The target was an ADP-ribosylglycohydrolase family protein from Streptomyces.

Target sequence: MADIPDSLIALERSAEVERAKLAGLTGSEYDAQRRRWRTAYDAVCAAIADRSAMTGEDRGALERSVQEAVRHTHEDPAVE

Starting antibody Fv, with heavy (H:) and light (L:) chains each numbered sequentially: VH: QITLKESGPTLVKPTQTLTLTCTFSGFSLRDLDIYVSWIRQPPGKALEWLASIDGDDIKLYNPSLKSRLTVTKDTSKNQVVLTMTNMDPVDTATYYCARDAFFTIDYWGQGTLVTVSS VL: DIQMTQSPSSLSTSVGDRVTITCRASQDVDKYVAWYQQKPGKAPKLLIYDASKLQSGVASRFSGSGSGTDFTFTISSLQPEDVATYFCQQDDYTPPTFGQGTKLEIK

Every structure and every change in binding was computed, not measured.

## Trial 1: H:D31G

Adding H:D31G to the starting design was predicted to make little difference to binding, and that design remained the current lead. The aspartate, in CDR-H1, only grazed target R71, as did the glycine. Although an acid can pair with arginine, this one had formed no steady salt bridge, so there was apparently little to lose.

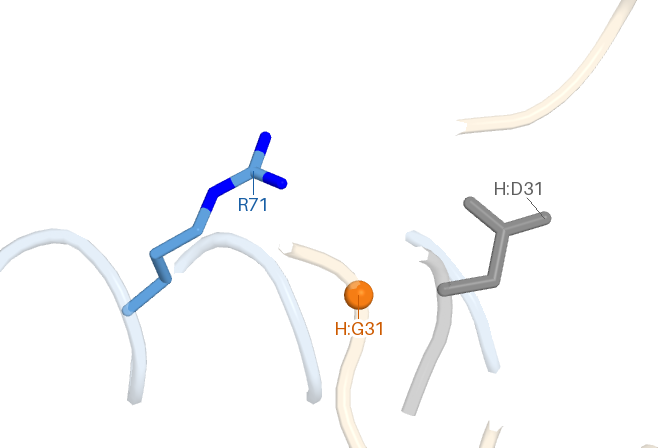
H:D31G beside target R71, with the old side chain in gray, the new one in orange and the target in blue. Each close-up shows one of several predicted models, with close polar atoms joined by dashes; a bond that most other predictions lack is treated as absent in the text.

## Trial 2: H:R30S

The computed verdict on H:R30S was essentially no change, and the current lead stood. This CDR-H1 arginine had brushed target R71, whereas serine made no lasting contact. Elsewhere, a close approach between two acids, L:D50 and target D42, disappeared without evident benefit. The long, charged side chain seemed dispensable.

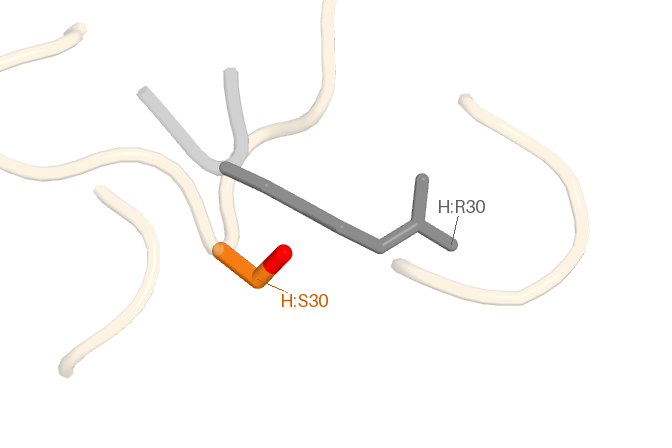
The site of H:R30S, with no target residue near enough to be drawn.

## Trial 3: H:Y35F

With H:Y35F, the binder was expected to outperform the current lead, and the substitution was kept. Both rings rested against target W37 from CDR-H1, so the contacts did not explain the gain. Phenylalanine lacks only the tyrosine hydroxyl, a group that is costly to bury without a hydrogen-bonding partner. Removing it may have preserved the aromatic contact while sparing that cost.

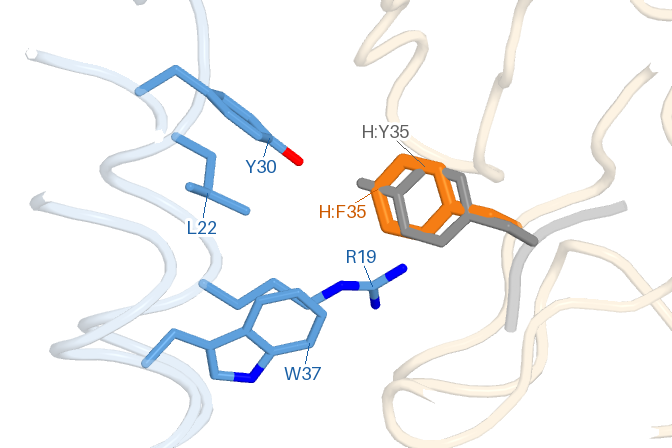
H:Y35F among target R19, L22, Y30 and W37.

## Trial 4: H:L32G

Relative to the current lead, modelled binding stayed about the same with H:L32G, which was not carried forward. The CDR-H1 leucine had lain against target E16 and Q67, and glycine held neither contact. A hydrocarbon side chain touching polar residues may contribute little, even when it appears to be part of the interface.

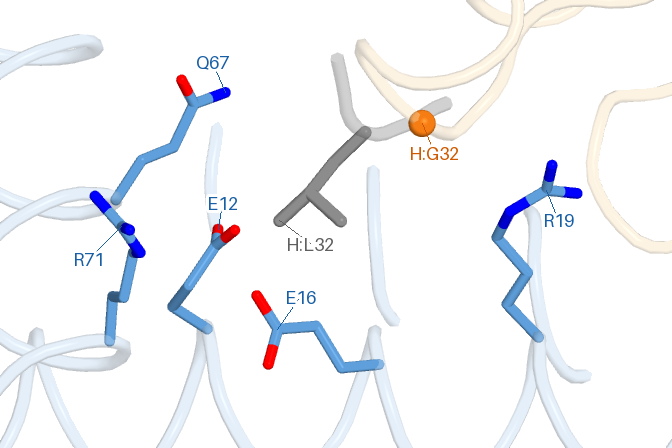
H:L32G with target E12, E16, R19, Q67 and R71.

## Trial 5: H:F102G

H:F102G, within CDR-H3, favored binding in the prediction and joined H:F35 in the current lead. Phenylalanine had pressed against target Y41, while glycine scarcely reached it. Lost contact alone could not account for an improvement. The phenyl ring may have fitted awkwardly, or glycine may have allowed the loop a more comfortable conformation.

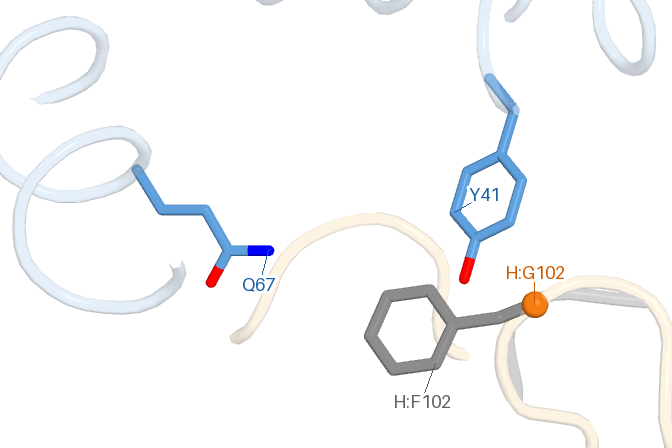
H:F102G near target Y41 and Q67.

## Trial 6: H:D54S

Introducing H:D54S was predicted to tighten binding, and this variant became the current lead. The CDR-H2 aspartate had formed a salt bridge with target R19, whereas serine had no stable partner on the target. Meanwhile, H:L32 left target Q67 and gained contact with R19.

In the starting design, H:D33 and H:D56 had also paired with that arginine. A further acid may therefore have cost more in repulsion and lost hydration than its salt bridge returned.

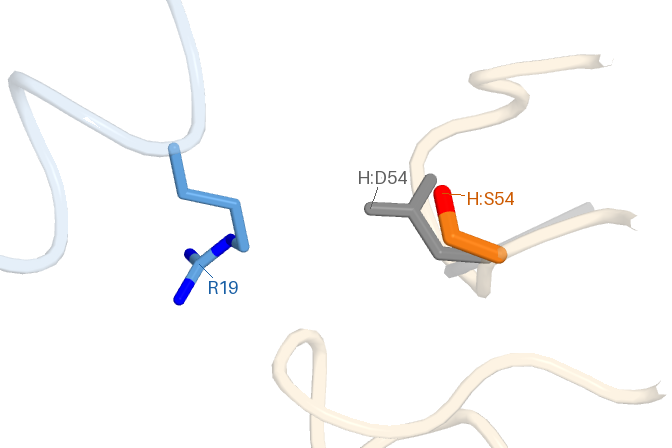
H:D54S beside target R19.

## Trial 7: H:G102H

The prediction for H:G102H was no appreciable change in binding, so glycine stayed. Where glycine had hardly met target Y41, histidine lay against it and formed a hydrogen bond with it. The cost of ordering and desolvating a polar ring may have offset those interactions. Because histidine matched glycine at this CDR-H3 position, bulk alone was unlikely to explain the earlier disadvantage of phenylalanine.

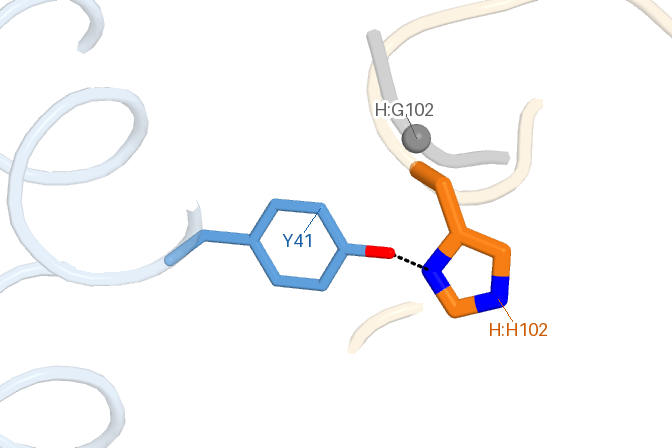
H:G102H beside target Y41.

## Trial 8: H:F103V

Set against a variant carrying H:F103V, the current lead was by far the better predicted binder and was retained. The CDR-H3 phenylalanine had nestled among target R34, W37, R38 and Y41. Valine kept only the Y41 contact and the backbone hydrogen bond to R38.

The loss spread to CDR-H1, where H:D33 and H:F35 parted from target W37 and H:L32 from target R19. A short, branched side chain probably could not fill a site whose aromatic rings and long arginine side chains suited a broad, flat partner.

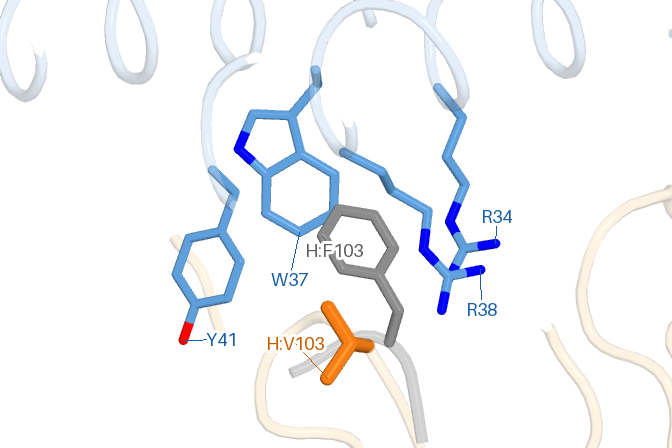
H:F103V among target R34, W37, R38 and Y41.

## Trial 9: H:F103M

Computed binding deteriorated with H:F103M, and the current lead was unchanged. Methionine preserved the packing against target W37 and R38 and the backbone hydrogen bond to R38, but gave up R34 and Y41. Target R38 also exchanged its salt bridge with L:D50 for one with L:D91. The penalty was milder than with valine, suggesting that a long, flexible, nonpolar chain could partly stand in for the ring.

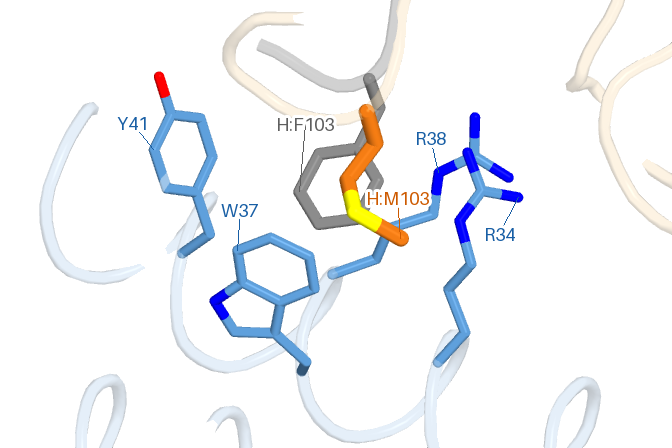
H:F103M with target R34, W37, R38 and Y41.

## Trial 10: H:D33L

Within CDR-H1, H:D33L had a roughly neutral influence on predicted binding and was not adopted. Aspartate had formed a salt bridge with target R19 and touched W37, but it also sat near the like charge of target E12. Leucine removed both the attraction and the repulsion, kept W37 and reached target Y41. These gains and losses plausibly cancelled.

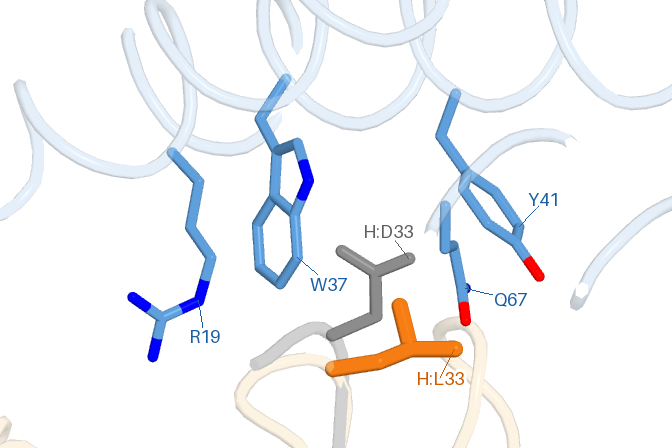
H:D33L with target R19, W37, Y41 and Q67.

## Trial 11: H:F103Q

Placing H:F103Q in the binder was expected to weaken binding greatly, so phenylalanine remained. Glutamine touched target Y41 and added a hydrogen bond to R38 alongside the backbone one, but lost the ring's packing against R34, W37 and R38. H:F35 separated from target W37, H:L32 left target R19, and R38 again switched from L:D50 to L:D91. Glutamine is similar in length to methionine, so its poorer result pointed to polarity as a liability here.

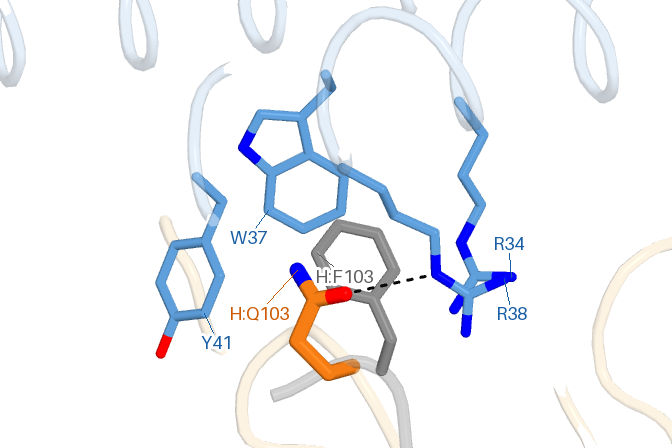
H:F103Q amid target R34, W37, R38 and Y41.

## Trial 12: H:F103E

The computed verdict on H:F103E was a large loss, and the substitution was dropped. Despite the nearby target arginines R34 and R38, glutamate formed no salt bridge. Of the phenylalanine's contacts, it retained only Y41 and the backbone hydrogen bond to R38.

The surrounding contacts changed as they had with glutamine, and H:D33 additionally settled against target R19. This site appeared to reward nonpolar surface more than complementary charge.

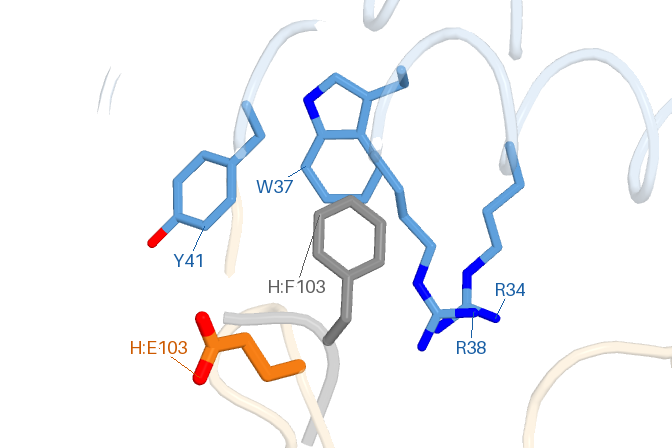
H:F103E near target R34, W37, R38 and Y41.

## Trial 13: H:L32R

When H:L32R was tried, the current lead remained the better binder in the model and kept its place. Leucine had leaned on target R19, while arginine instead formed a salt bridge with target E12 and touched Q67. Glycine had been tolerated at this CDR-H1 position in an earlier lead, so the penalty more likely came from what arginine brought, perhaps a positive charge near R19 or a long chain that was costly to immobilize.

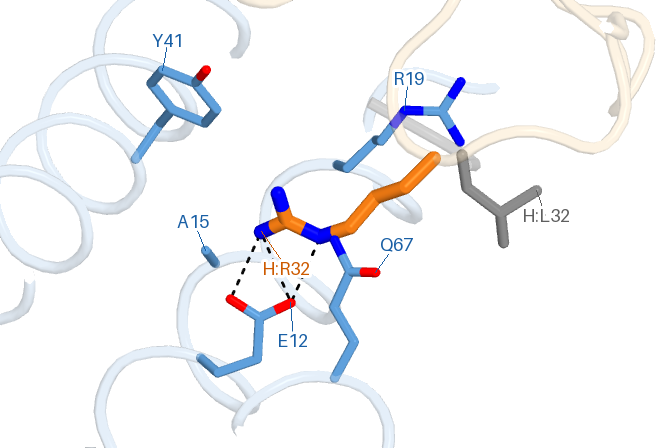
H:L32R with target E12, A15, R19, Y41 and Q67.

## Trial 14: H:I58R

Relative to the current lead, predicted binding declined with H:I58R, which was set aside. The CDR-H2 isoleucine had made a nonpolar contact with target L22. Arginine kept that contact, reached target Y30 and hydrogen-bonded to the backbone of target L22 and L25. The added contacts did not explain the decline, though they may have failed to repay the cost of drawing a charge out of water onto a largely hydrophobic patch.

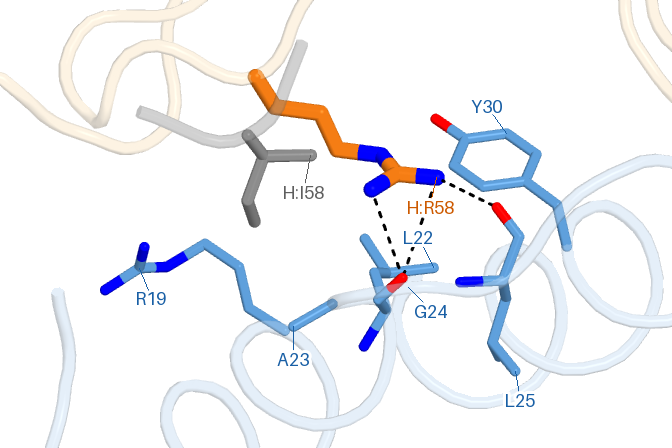
H:I58R with target R19, L22, A23, G24, L25 and Y30.

## Trial 15: H:S54N

H:S54N, in CDR-H2, favored computed binding and was taken into the current lead. Neither serine nor asparagine held a steady contact with the target. Target R38 traded L:D50 for L:D91 as its salt-bridge partner, but that exchange had also accompanied unfavorable substitutions and was no clear explanation. Asparagine resembles the original aspartate without its charge, and it may have helped indirectly by supporting the shape of the loop.

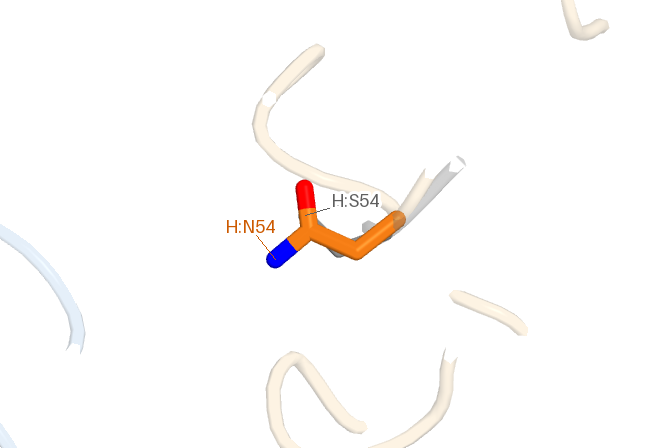
The site of H:S54N, with no target residue close enough to appear.

## Trial 16: H:L60A

Adding H:L60A was predicted to leave binding much as it was, and leucine was retained. From CDR-H2, leucine had touched target T26 and Y30. Alanine kept only Y30, while nearby H:I58 gained a contact with target R19. Either the reach to the target's loop at T26 mattered little, or the new contact made up for it.

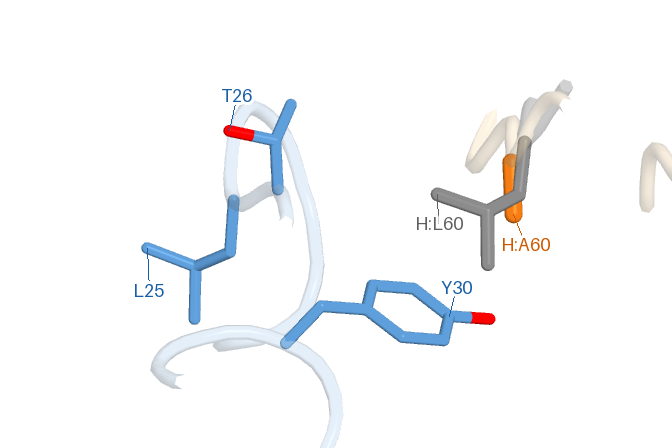
H:L60A near target L25, T26 and Y30.

## Trial 17: L:D91S

The prediction for L:D91S was no clear change in binding, leaving the current lead in place. This CDR-L3 aspartate had engaged target R34 and R38 through both salt bridges and backbone hydrogen bonds. Serine kept only the backbone bond to R34. The contacts did not explain such tolerance, although salt bridges often yield little net benefit because both partners must give up water.

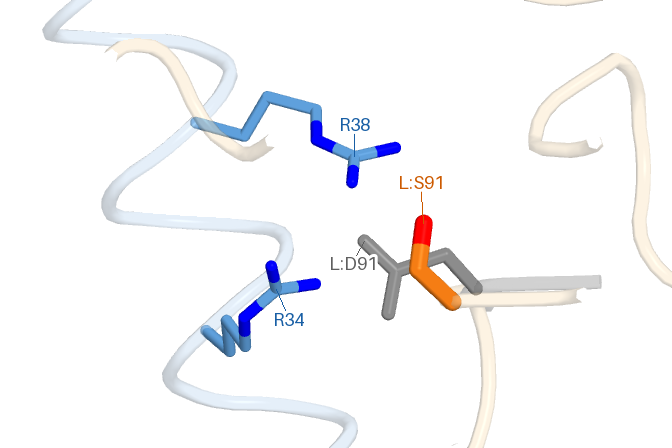
L:D91S beside target R34 and R38.

## The resulting design

The best design overall was the lead from trial 15: VH: QITLKESGPTLVKPTQTLTLTCTFSGFSLRDLDIFVSWIRQPPGKALEWLASINGDDIKLYNPSLKSRLTVTKDTSKNQVVLTMTNMDPVDTATYYCARDAGFTIDYWGQGTLVTVSS VL: DIQMTQSPSSLSTSVGDRVTITCRASQDVDKYVAWYQQKPGKAPKLLIYDASKLQSGVASRFSGSGSGTDFTFTISSLQPEDVATYFCQQDDYTPPTFGQGTKLEIK

It carried H:Y35F, H:F102G and H:D54N, the last by way of serine, and was predicted to bind far better than the starting design, with a confidently modelled interface.

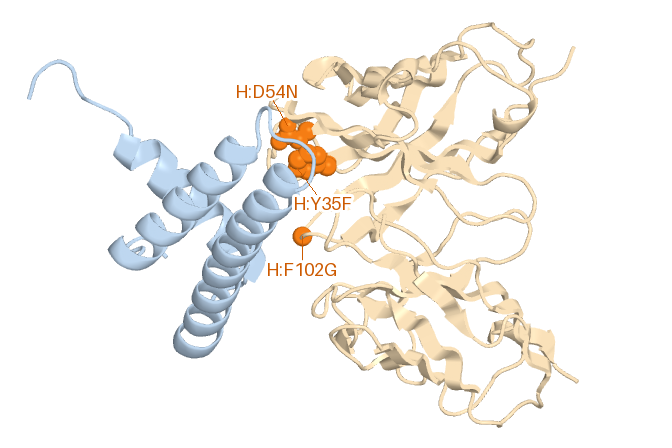
The whole final complex, with the target in pale blue, the binder in pale orange and the side chains that differ from the start as orange spheres.

## What the target favored

Above all, the predictions favored phenylalanine at H:103, set against the helical face formed by target R34, W37, R38 and Y41. Methionine was a poorer substitute, and valine, glutamine and glutamate were far poorer. Target W37 also met H:35, where phenylalanine was preferred to tyrosine.

Around this core, the predictions favored glycine over phenylalanine at H:102, with histidine about equal to glycine, and a neutral polar residue at H:54, with asparagine ahead of serine and serine ahead of aspartate. Isoleucine at H:58, against target L22 and A23, and leucine at H:32, against target R19, were both preferred to arginine.

The light chain completed the site, with L:Y32 on target R38, L:D92 paired with target R35 and L:T94 hydrogen-bonded to target D31, although these positions went untested. The salt bridges of H:D33 and L:D91 could each be given up at little predicted cost, and H:30, H:31 and H:60 tolerated smaller residues. On the whole, the predictions favored preserving the aromatic core and avoiding charged or polar replacements for well-seated nonpolar side chains, even where they offered new hydrogen bonds or salt bridges.